# Nanobody replacements against a Sphingomonas TonB family protein

The target was a TonB family protein from Sphingomonas, possibly a single domain of it.

Target sequence: MNPSIPSEVRKRGISGTAYLVCRVQRNKHLRNCSVLKETPAGSGFGAAALAASPKFRIYPPEVDGKPSDLAWVIVPIEYHFQE

Starting nanobody: QVQLVQSGGGLVQAGGSLRLSCAASVRGKIVAVLGWYRQAPGKQRELVADINLDGGAVYADSGKGRFTISRDNAKNTVYLQMNRLKPEDTAVYYCHAVLWDGPLEEAWGQGTQVTVSS

This is the structural model for those sequences.
């Protein structure tokens, strides 16, 4: 299940992806996020994704058959240039 | 292949301190999260603390204010400084890693005994 991403998160006429790792909570909020990777490197998409992460909502995955605050998820955020 | 090598632990009197270490030996994977869990006899394994790549740490209430987690990203090594230890801290402590190379993977250390005597 992909997070909802605001469409206005576009930068400098390039496209790319940021990958975050976050702890997902039972209320679908994310906490303790950090940037794993951004493409292109040096694009700033990682920092943009981190700044936006308080707005993301993700259904928690099951850990041992139960939703858990201990669950970590990878959150890919795609940035698309439309000009 | 992933290998988590733990060190530290042992027997300590109440009020004492211990420092646990765990080095993640990985190839081609990002060590996204490192952490410590513990399991006392007859209880379920519980989180003690974990720490992400940016140094953001989360602590369970049981050790809050007494335990400090830190990591050295160059060595993929995590540390747990445990101060003012209590007999209820007696448990097997497990290193835990969350790894990424496309899929998300988890790995566990073999555990180390911490025994706190009164």
């Amino acid at each position: 299940m992909n997070p909802s991403i605001p469409s206005e998160v576009r930068k400098r006429g390039i496209s790319g992806t940021a990958y975050l790792v976050c702890r997902v909570q039972r209320n679908k909020h994310l906490r303790n996020c950090s940037v794993l990777k951004e493409t292109p490197a040096g694009s700033g998409f990682g920092a943009a994704a981190l700044a936006a992460s308080p707005k993301f909502r993700i259904y928690p995955p099951e850990v041992d058959g139960k939703p858990s605050d201990l669950a970590w998820v990878i959150v890919p955020i795609e940035y698309h240039f439309q000009e | 292949q992933v290998q988590l090598v733990q060190s530290g632990g042992g027997l300590v009197q109440a009020g004492g301190s211990l420092r646990l270490s765990c080095a993640a030996s990985v190839r081609g994977k990002i060590v996204a999260v490192l952490g410590w869990y513990r399991q006392a006899p007859g209880k379920q394994r519980e989180l003690v603390a974990d720490i992400n790549l940016d140094g953001g740490a989360v602590y369970a209430d049981s050790g809050k204010g007494r335990f400090t987690i830190s990591r050295d990203n160059a060595k993929n090594t995590v540390y747990l400084q445990m101060n003012r230890l209590k007999p209820e801290d007696t448990a097997v402590y497990y290193c835990h890693a969350v790894l990424w190379d496309g899929p998300l993977e988890e790995a566990w250390g073999q555990g180390t005994q911490v025994t706190v005597s009164s």

Numbering ran sequentially along each chain, without an antibody scheme. The site comprised the target's strand residues Tyr19, Val21, Arg23, Ser34 to Lys37 and Trp72 to Ile74, plus loop residues Asn32 and Cys33. All structures, and every verdict on binding, were computed rather than measured.

## Design 1: asparagine 52 to aspartate, aspartate 54 to glycine, leucine 104 to valine

In the binder's CDR2, Asn52 hydrogen-bonded to target Asn32 and, like Asp54, touched target Ser34. CDR3 Leu104 lay against target Val73 and Ile74. The design was inferior to the start by the score.

Asp52 kept only the Ser34 contact, Gly54 had no steady partner and Val104 reached only Ile74, although binder Ala32 gained target Leu36. The smaller side chains or the relocated charge may have been responsible.

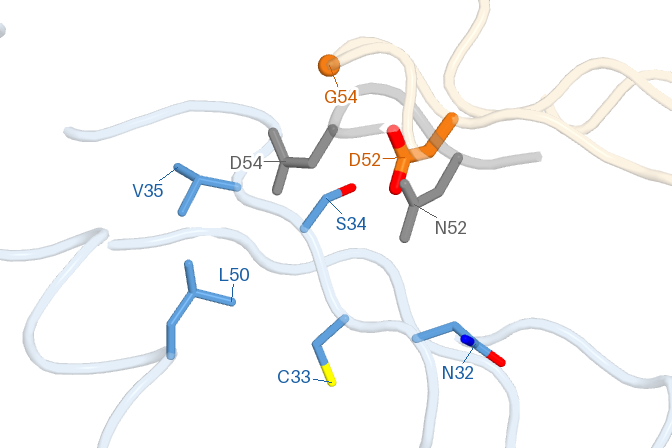
Asparagine 52 to aspartate and aspartate 54 to glycine near target Asn32 and Ser34, with old side chains gray, new ones orange and target residues blue. Only one of the repeated predictions is pictured each time, with dashes for its possible hydrogen bonds; the text goes by what most predictions agree on, which may be fewer bonds.

## Design 2: isoleucine 30 to leucine, aspartate 50 to asparagine, aspartate 54 to leucine

CDR1 Ile30 touched target Leu36. In CDR2, Asp50 formed a salt bridge with target Arg23 and met target Trp72, while Asp54 touched target Ser34. By the model, this design was far less likely to bind, and the start remained the current lead.

No reliable pose emerged. Neutralizing Asp50 would remove the salt bridge, a plausible but unisolated cause.

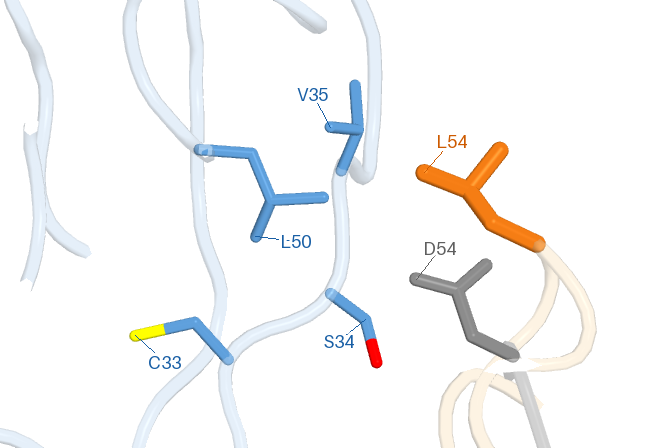
Aspartate 54 to leucine near target Ser34 and Val35.

## Design 3: asparagine 52 to threonine

Binder Asn52 hydrogen-bonded to target Asn32, including its backbone, and rested on target Ser34. The replacement was predicted to be beneficial and gave a new lead.

Thr52 gave up those bonds but packed against target Ser34 and Trp72. Binder Ala32 gained target Leu36 as Ile30 loosened from it, and binder Val33 gained target Val21. A short, branched side chain probably fitted better beside the indole of Trp72.

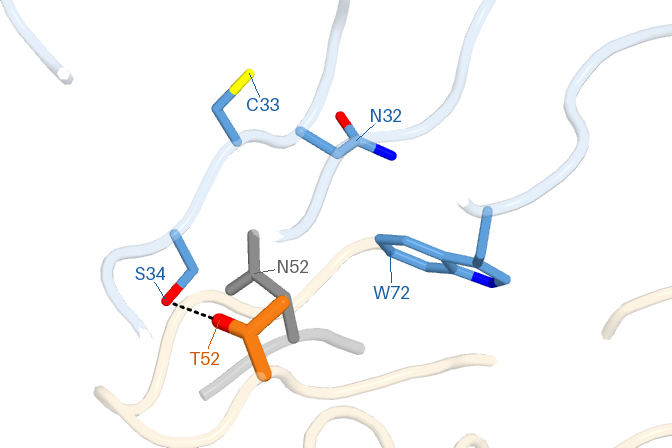
Asparagine 52 to threonine with target Asn32, Ser34 and Trp72.

## Design 4: alanine 32 to tryptophan, leucine 53 to isoleucine

CDR1 Ala32 sat against target Val21 and Leu36, and CDR2 Leu53 shared Leu36. The pair was expected to reduce affinity sharply.

The binder could not be placed with confidence. Tryptophan was probably too large for alanine's space, though isoleucine's different branching may have contributed.

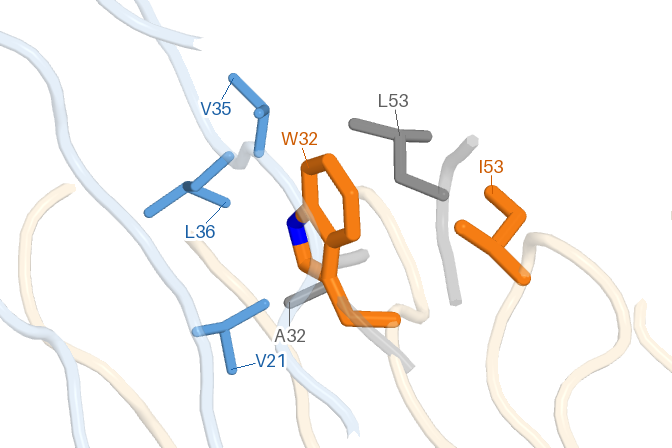
Alanine 32 to tryptophan and leucine 53 to isoleucine near target Val21 and Leu36.

## Design 5: valine 58 to asparagine

CDR2 Val58 only grazed target Asn32. The replacement was predicted to be neutral and was not kept.

Asn58 grazed the same residue, suggesting that polarity mattered little at so light a contact.

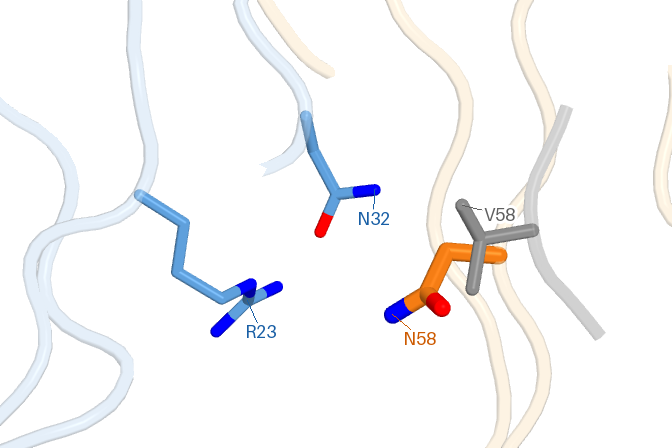
Valine 58 to asparagine beside target Arg23 and Asn32.

## Design 6: lysine 29 to tyrosine, valine 58 to isoleucine, valine 98 to leucine

CDR1 Lys29 had no lasting target contact, binder Val58 brushed target Asn32, and CDR3 Val98 lay on target Trp72. The design scored about level with the current lead, which stayed.

Tyr29 remained unengaged, Leu98 kept Trp72, and Ile58 reached target Arg23, Asn32 and Trp72. Binder Ala32 lost target Val21, perhaps offsetting the added packing.

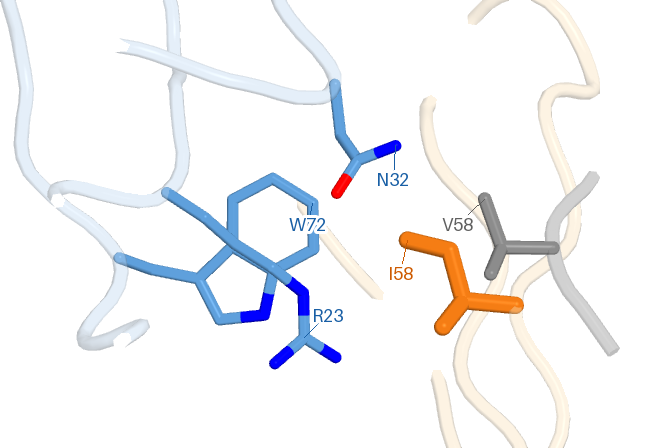
Valine 58 to isoleucine with target Arg23, Asn32 and Trp72.

## Design 7: leucine 53 to methionine, leucine 104 to proline

Binder Leu53 rested on target Leu36, and binder Leu104 spanned target Trp72, Val73 and Ile74. The modelled interface deteriorated.

Met53 merely skimmed target Ser34 and Leu36, and Pro104 retained only Ile74. Thinner hydrophobic packing at either position could explain the decline.

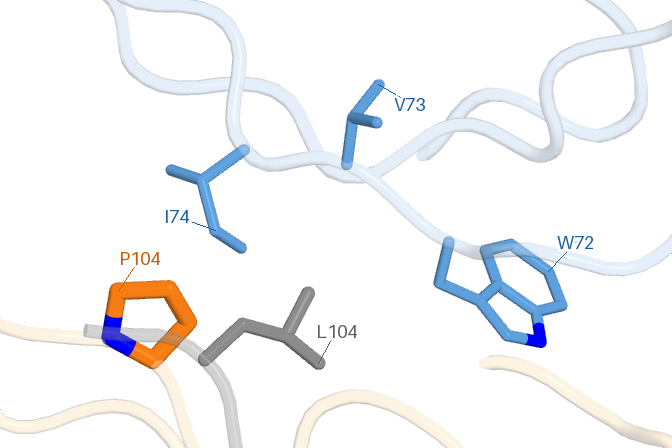
Leucine 104 to proline beside target Trp72, Val73 and Ile74.

## Design 8: tryptophan 100 to arginine, leucine 104 to phenylalanine

In CDR3, Trp100 covered target Tyr19, Leu36, Lys37 and Ile74, while Leu104 lay along target Trp72 to Ile74. Together the replacements were predicted to be strongly deleterious.

The complex had no dependable arrangement. Exchanging a broad aromatic ring for a positive charge near Lys37 probably hurt, but phenylalanine's share could not be separated.

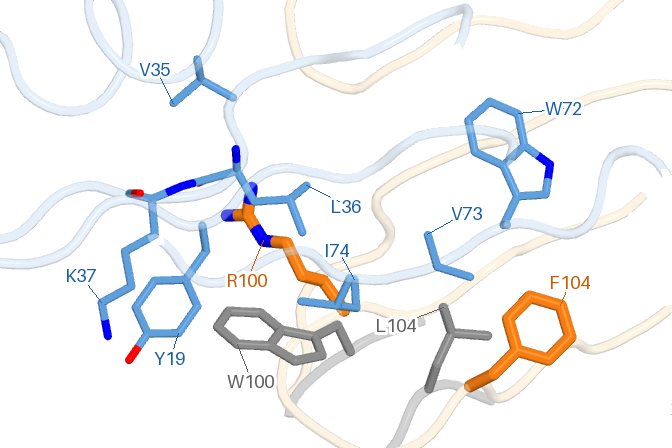
Tryptophan 100 to arginine and leucine 104 to phenylalanine, laid onto the earlier pose, near target Tyr19, Lys37 and Ile74.

## Design 9: isoleucine 30 to leucine, glutamate 106 to threonine

Binder Ile30 now scarcely reached target Leu36, and CDR3 Glu106 had no stable target partner. The design was superior by the score and became the current lead.

Leu30 still only brushed Leu36, and Thr106 stayed unengaged, so the contacts did not explain the gain.

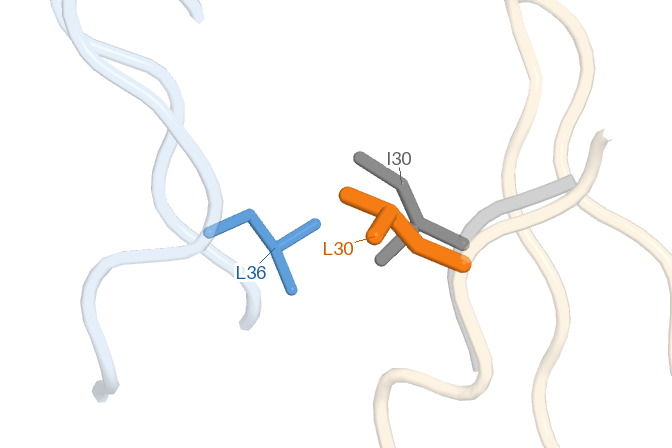
Isoleucine 30 to leucine beside target Leu36.

## Design 10: glycine 56 to valine, alanine 57 to threonine, proline 103 to isoleucine

Gly56 and Ala57 in CDR2 and Pro103 in CDR3 all lacked persistent target contacts. The replacements were expected to enhance affinity and were carried forward.

Val56 settled against target Asn32 and Ser34, Thr57 grazed Asn32, and Ile103 remained free. Binder Leu30 gained target Lys37 as binder Trp100 lost it. Binder Val33 lost target Val21, and binder Asp54 lost a hydrogen bond to Ser34. Valine's new packing offered the simplest explanation, though it was not tested alone.

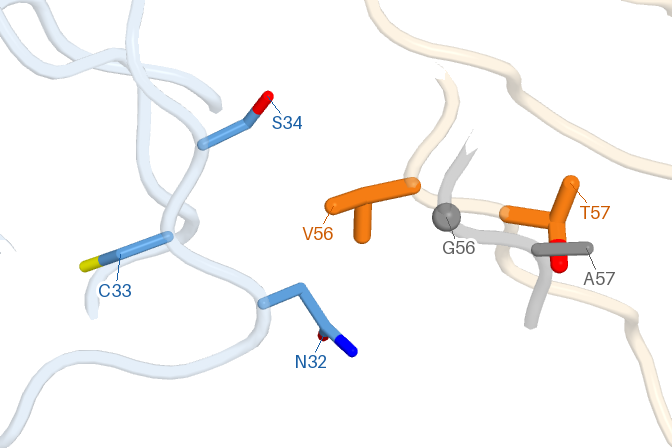
Glycine 56 to valine and alanine 57 to threonine near target Asn32 and Ser34.

## Design 11: alanine 32 to lysine, valine 33 to isoleucine

In CDR1, Ala32 met target Leu36 and Val33 met target Trp72. Binding became far less likely, by the model.

No trustworthy pose was found. As in design 4, enlarging Ala32 may have crowded the interface, here with added charge and a bulkier neighbour.

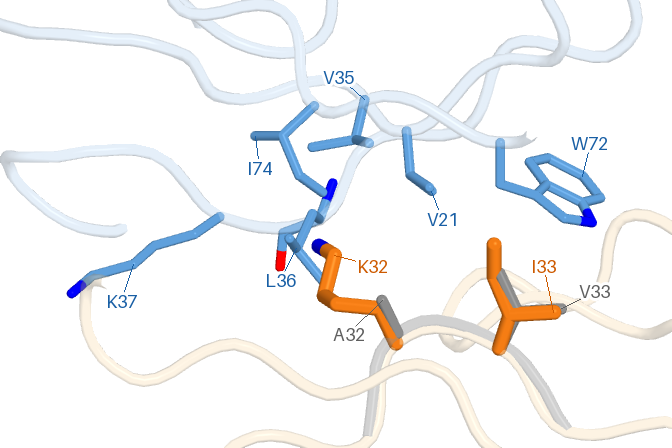
Alanine 32 to lysine and valine 33 to isoleucine, laid onto the earlier pose, near target Val21, Leu36 and Trp72.

## Design 12: leucine 53 to tyrosine, valine 58 to glutamine

Binder Leu53 lay on target Leu36, and binder Val58 by now contacted target Arg23, Asn32 and Trp72. By the score, the design was far inferior to the current lead.

Tyr53 hardly reached Leu36, Gln58 exchanged its packing for a hydrogen bond to Asn32, and binder Leu30 lost target Lys37. The bond apparently did not repay the lost packing.

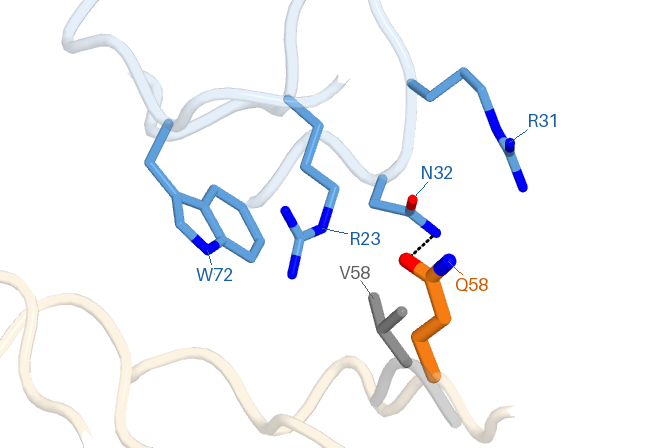
Valine 58 to glutamine with target Arg23, Asn32 and Trp72.

## Design 13: aspartate 54 to tyrosine, valine 98 to leucine, leucine 104 to tryptophan

On the binder, Asp54 skimmed target Ser34 and Val35, Val98 touched target Trp72, and Leu104 met target Val73 and Ile74. The modelled interface deteriorated greatly.

Yet Tyr54 packed against target Val35 and Leu36, Leu98 kept Trp72, and Trp104 spanned Trp72 to Ile74. These contacts left the decline unexplained.

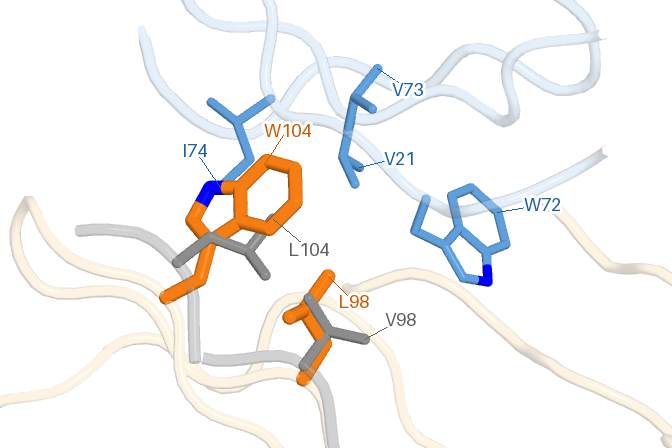
Leucine 104 to tryptophan and valine 98 to leucine near target Trp72, Val73 and Ile74.

## Design 14: valine 33 to leucine, leucine 53 to phenylalanine, leucine 104 to glycine

The binder's Val33 touched target Trp72, its Leu53 target Leu36, and its Leu104 target Val73 and Ile74. A large reduction in affinity was expected.

Leu33 and Phe53 disengaged, and Gly104 only brushed Trp72 and Ile74. Binder Thr52 lost Trp72, while binder Leu47 gained target Leu70, among other shifts. The binder had probably moved as its hydrophobic supports were lost.

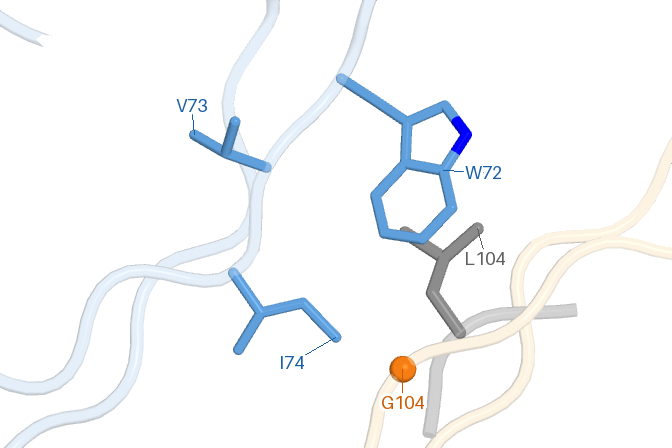
Leucine 104 to glycine beside target Trp72, Val73 and Ile74.

## Design 15: threonine 52 to asparagine, valine 56 to alanine, valine 98 to leucine

Binder Thr52 contacted target Val21, Ser34 and Trp72 and hydrogen-bonded to Ser34. Binder Val56 met target Asn32 and Ser34, and binder Val98 met Trp72. The combination was predicted to be severely deleterious.

Asn52 hydrogen-bonded to Ser34 and the Asn32 backbone but lost the packing, Ala56 only grazed Asn32, and Leu98 kept Trp72. Binder Leu30 and Ala32 left target Leu36. Since design 6 had tolerated Leu98, the CDR2 replacements seemed the likelier cause.

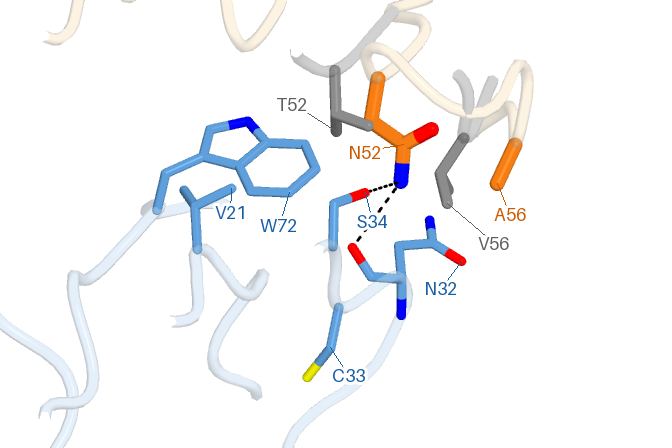
Threonine 52 to asparagine and valine 56 to alanine near target Asn32, Ser34 and Trp72.

## Design 16: leucine 53 to glutamine, threonine 57 to serine

Binder Leu53 leaned on target Leu36, and binder Thr57 lightly touched target Asn32. The model rated this design less likely to bind than the current lead.

Gln53 hydrogen-bonded to the Leu36 backbone, and Ser57 made no steady contact. A polar bond appeared a poor substitute for packing between leucines.

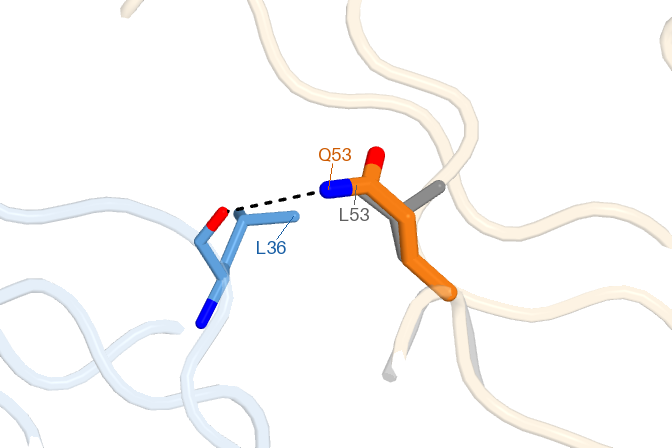
Leucine 53 to glutamine beside target Leu36.

## The final nanobody

Design 10 was best overall, far superior to the start by the score and with a confidently predicted interface. It carried isoleucine 30 to leucine, asparagine 52 to threonine, glycine 56 to valine, alanine 57 to threonine, proline 103 to isoleucine and glutamate 106 to threonine.

Final sequence: QVQLVQSGGGLVQAGGSLRLSCAASVRGKLVAVLGWYRQAPGKQRELVADITLDGVTVYADSGKGRFTISRDNAKNTVYLQMNRLKPEDTAVYYCHAVLWDGILETAWGQGTQVTVSS

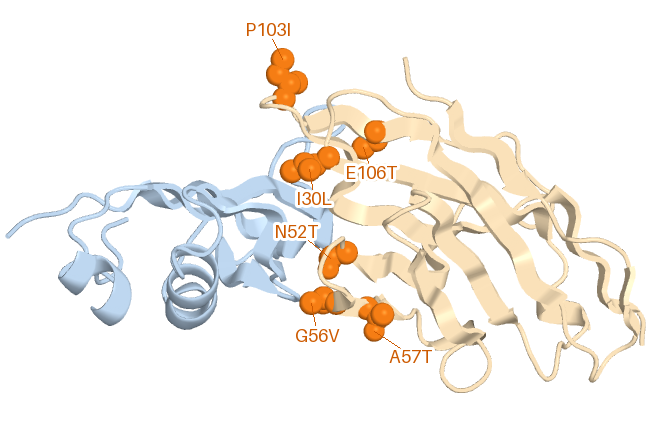
The final complex, with the target pale blue, the binder pale orange and side chains that differ from the start as orange spheres.

## What the predictions favored

The predictions favored compact, mostly hydrophobic packing. Binder Val33, Asp50, Thr52, Val58 and Val98 surrounded target Trp72, and binder Val56 covered target Asn32 and Ser34. Threonine at 52, offering both a methyl and a hydroxyl group, was the only replacement shown to help on its own.

Target Leu36 was best served by leucines at binder positions 30 and 53, a small alanine at 32 and aromatic Trp100, which also reached target Tyr19 and Ile74. A medium aliphatic side chain, binder Leu104, suited target Val73 and Ile74.

The predictions disfavored designs that enlarged binder Ala32, neutralized Asp50, or replaced Val33, Leu53, Trp100 or Leu104, although each of these changes came with others. Added bulk was no assurance of improvement, and trading close packing for hydrogen bonds was best avoided.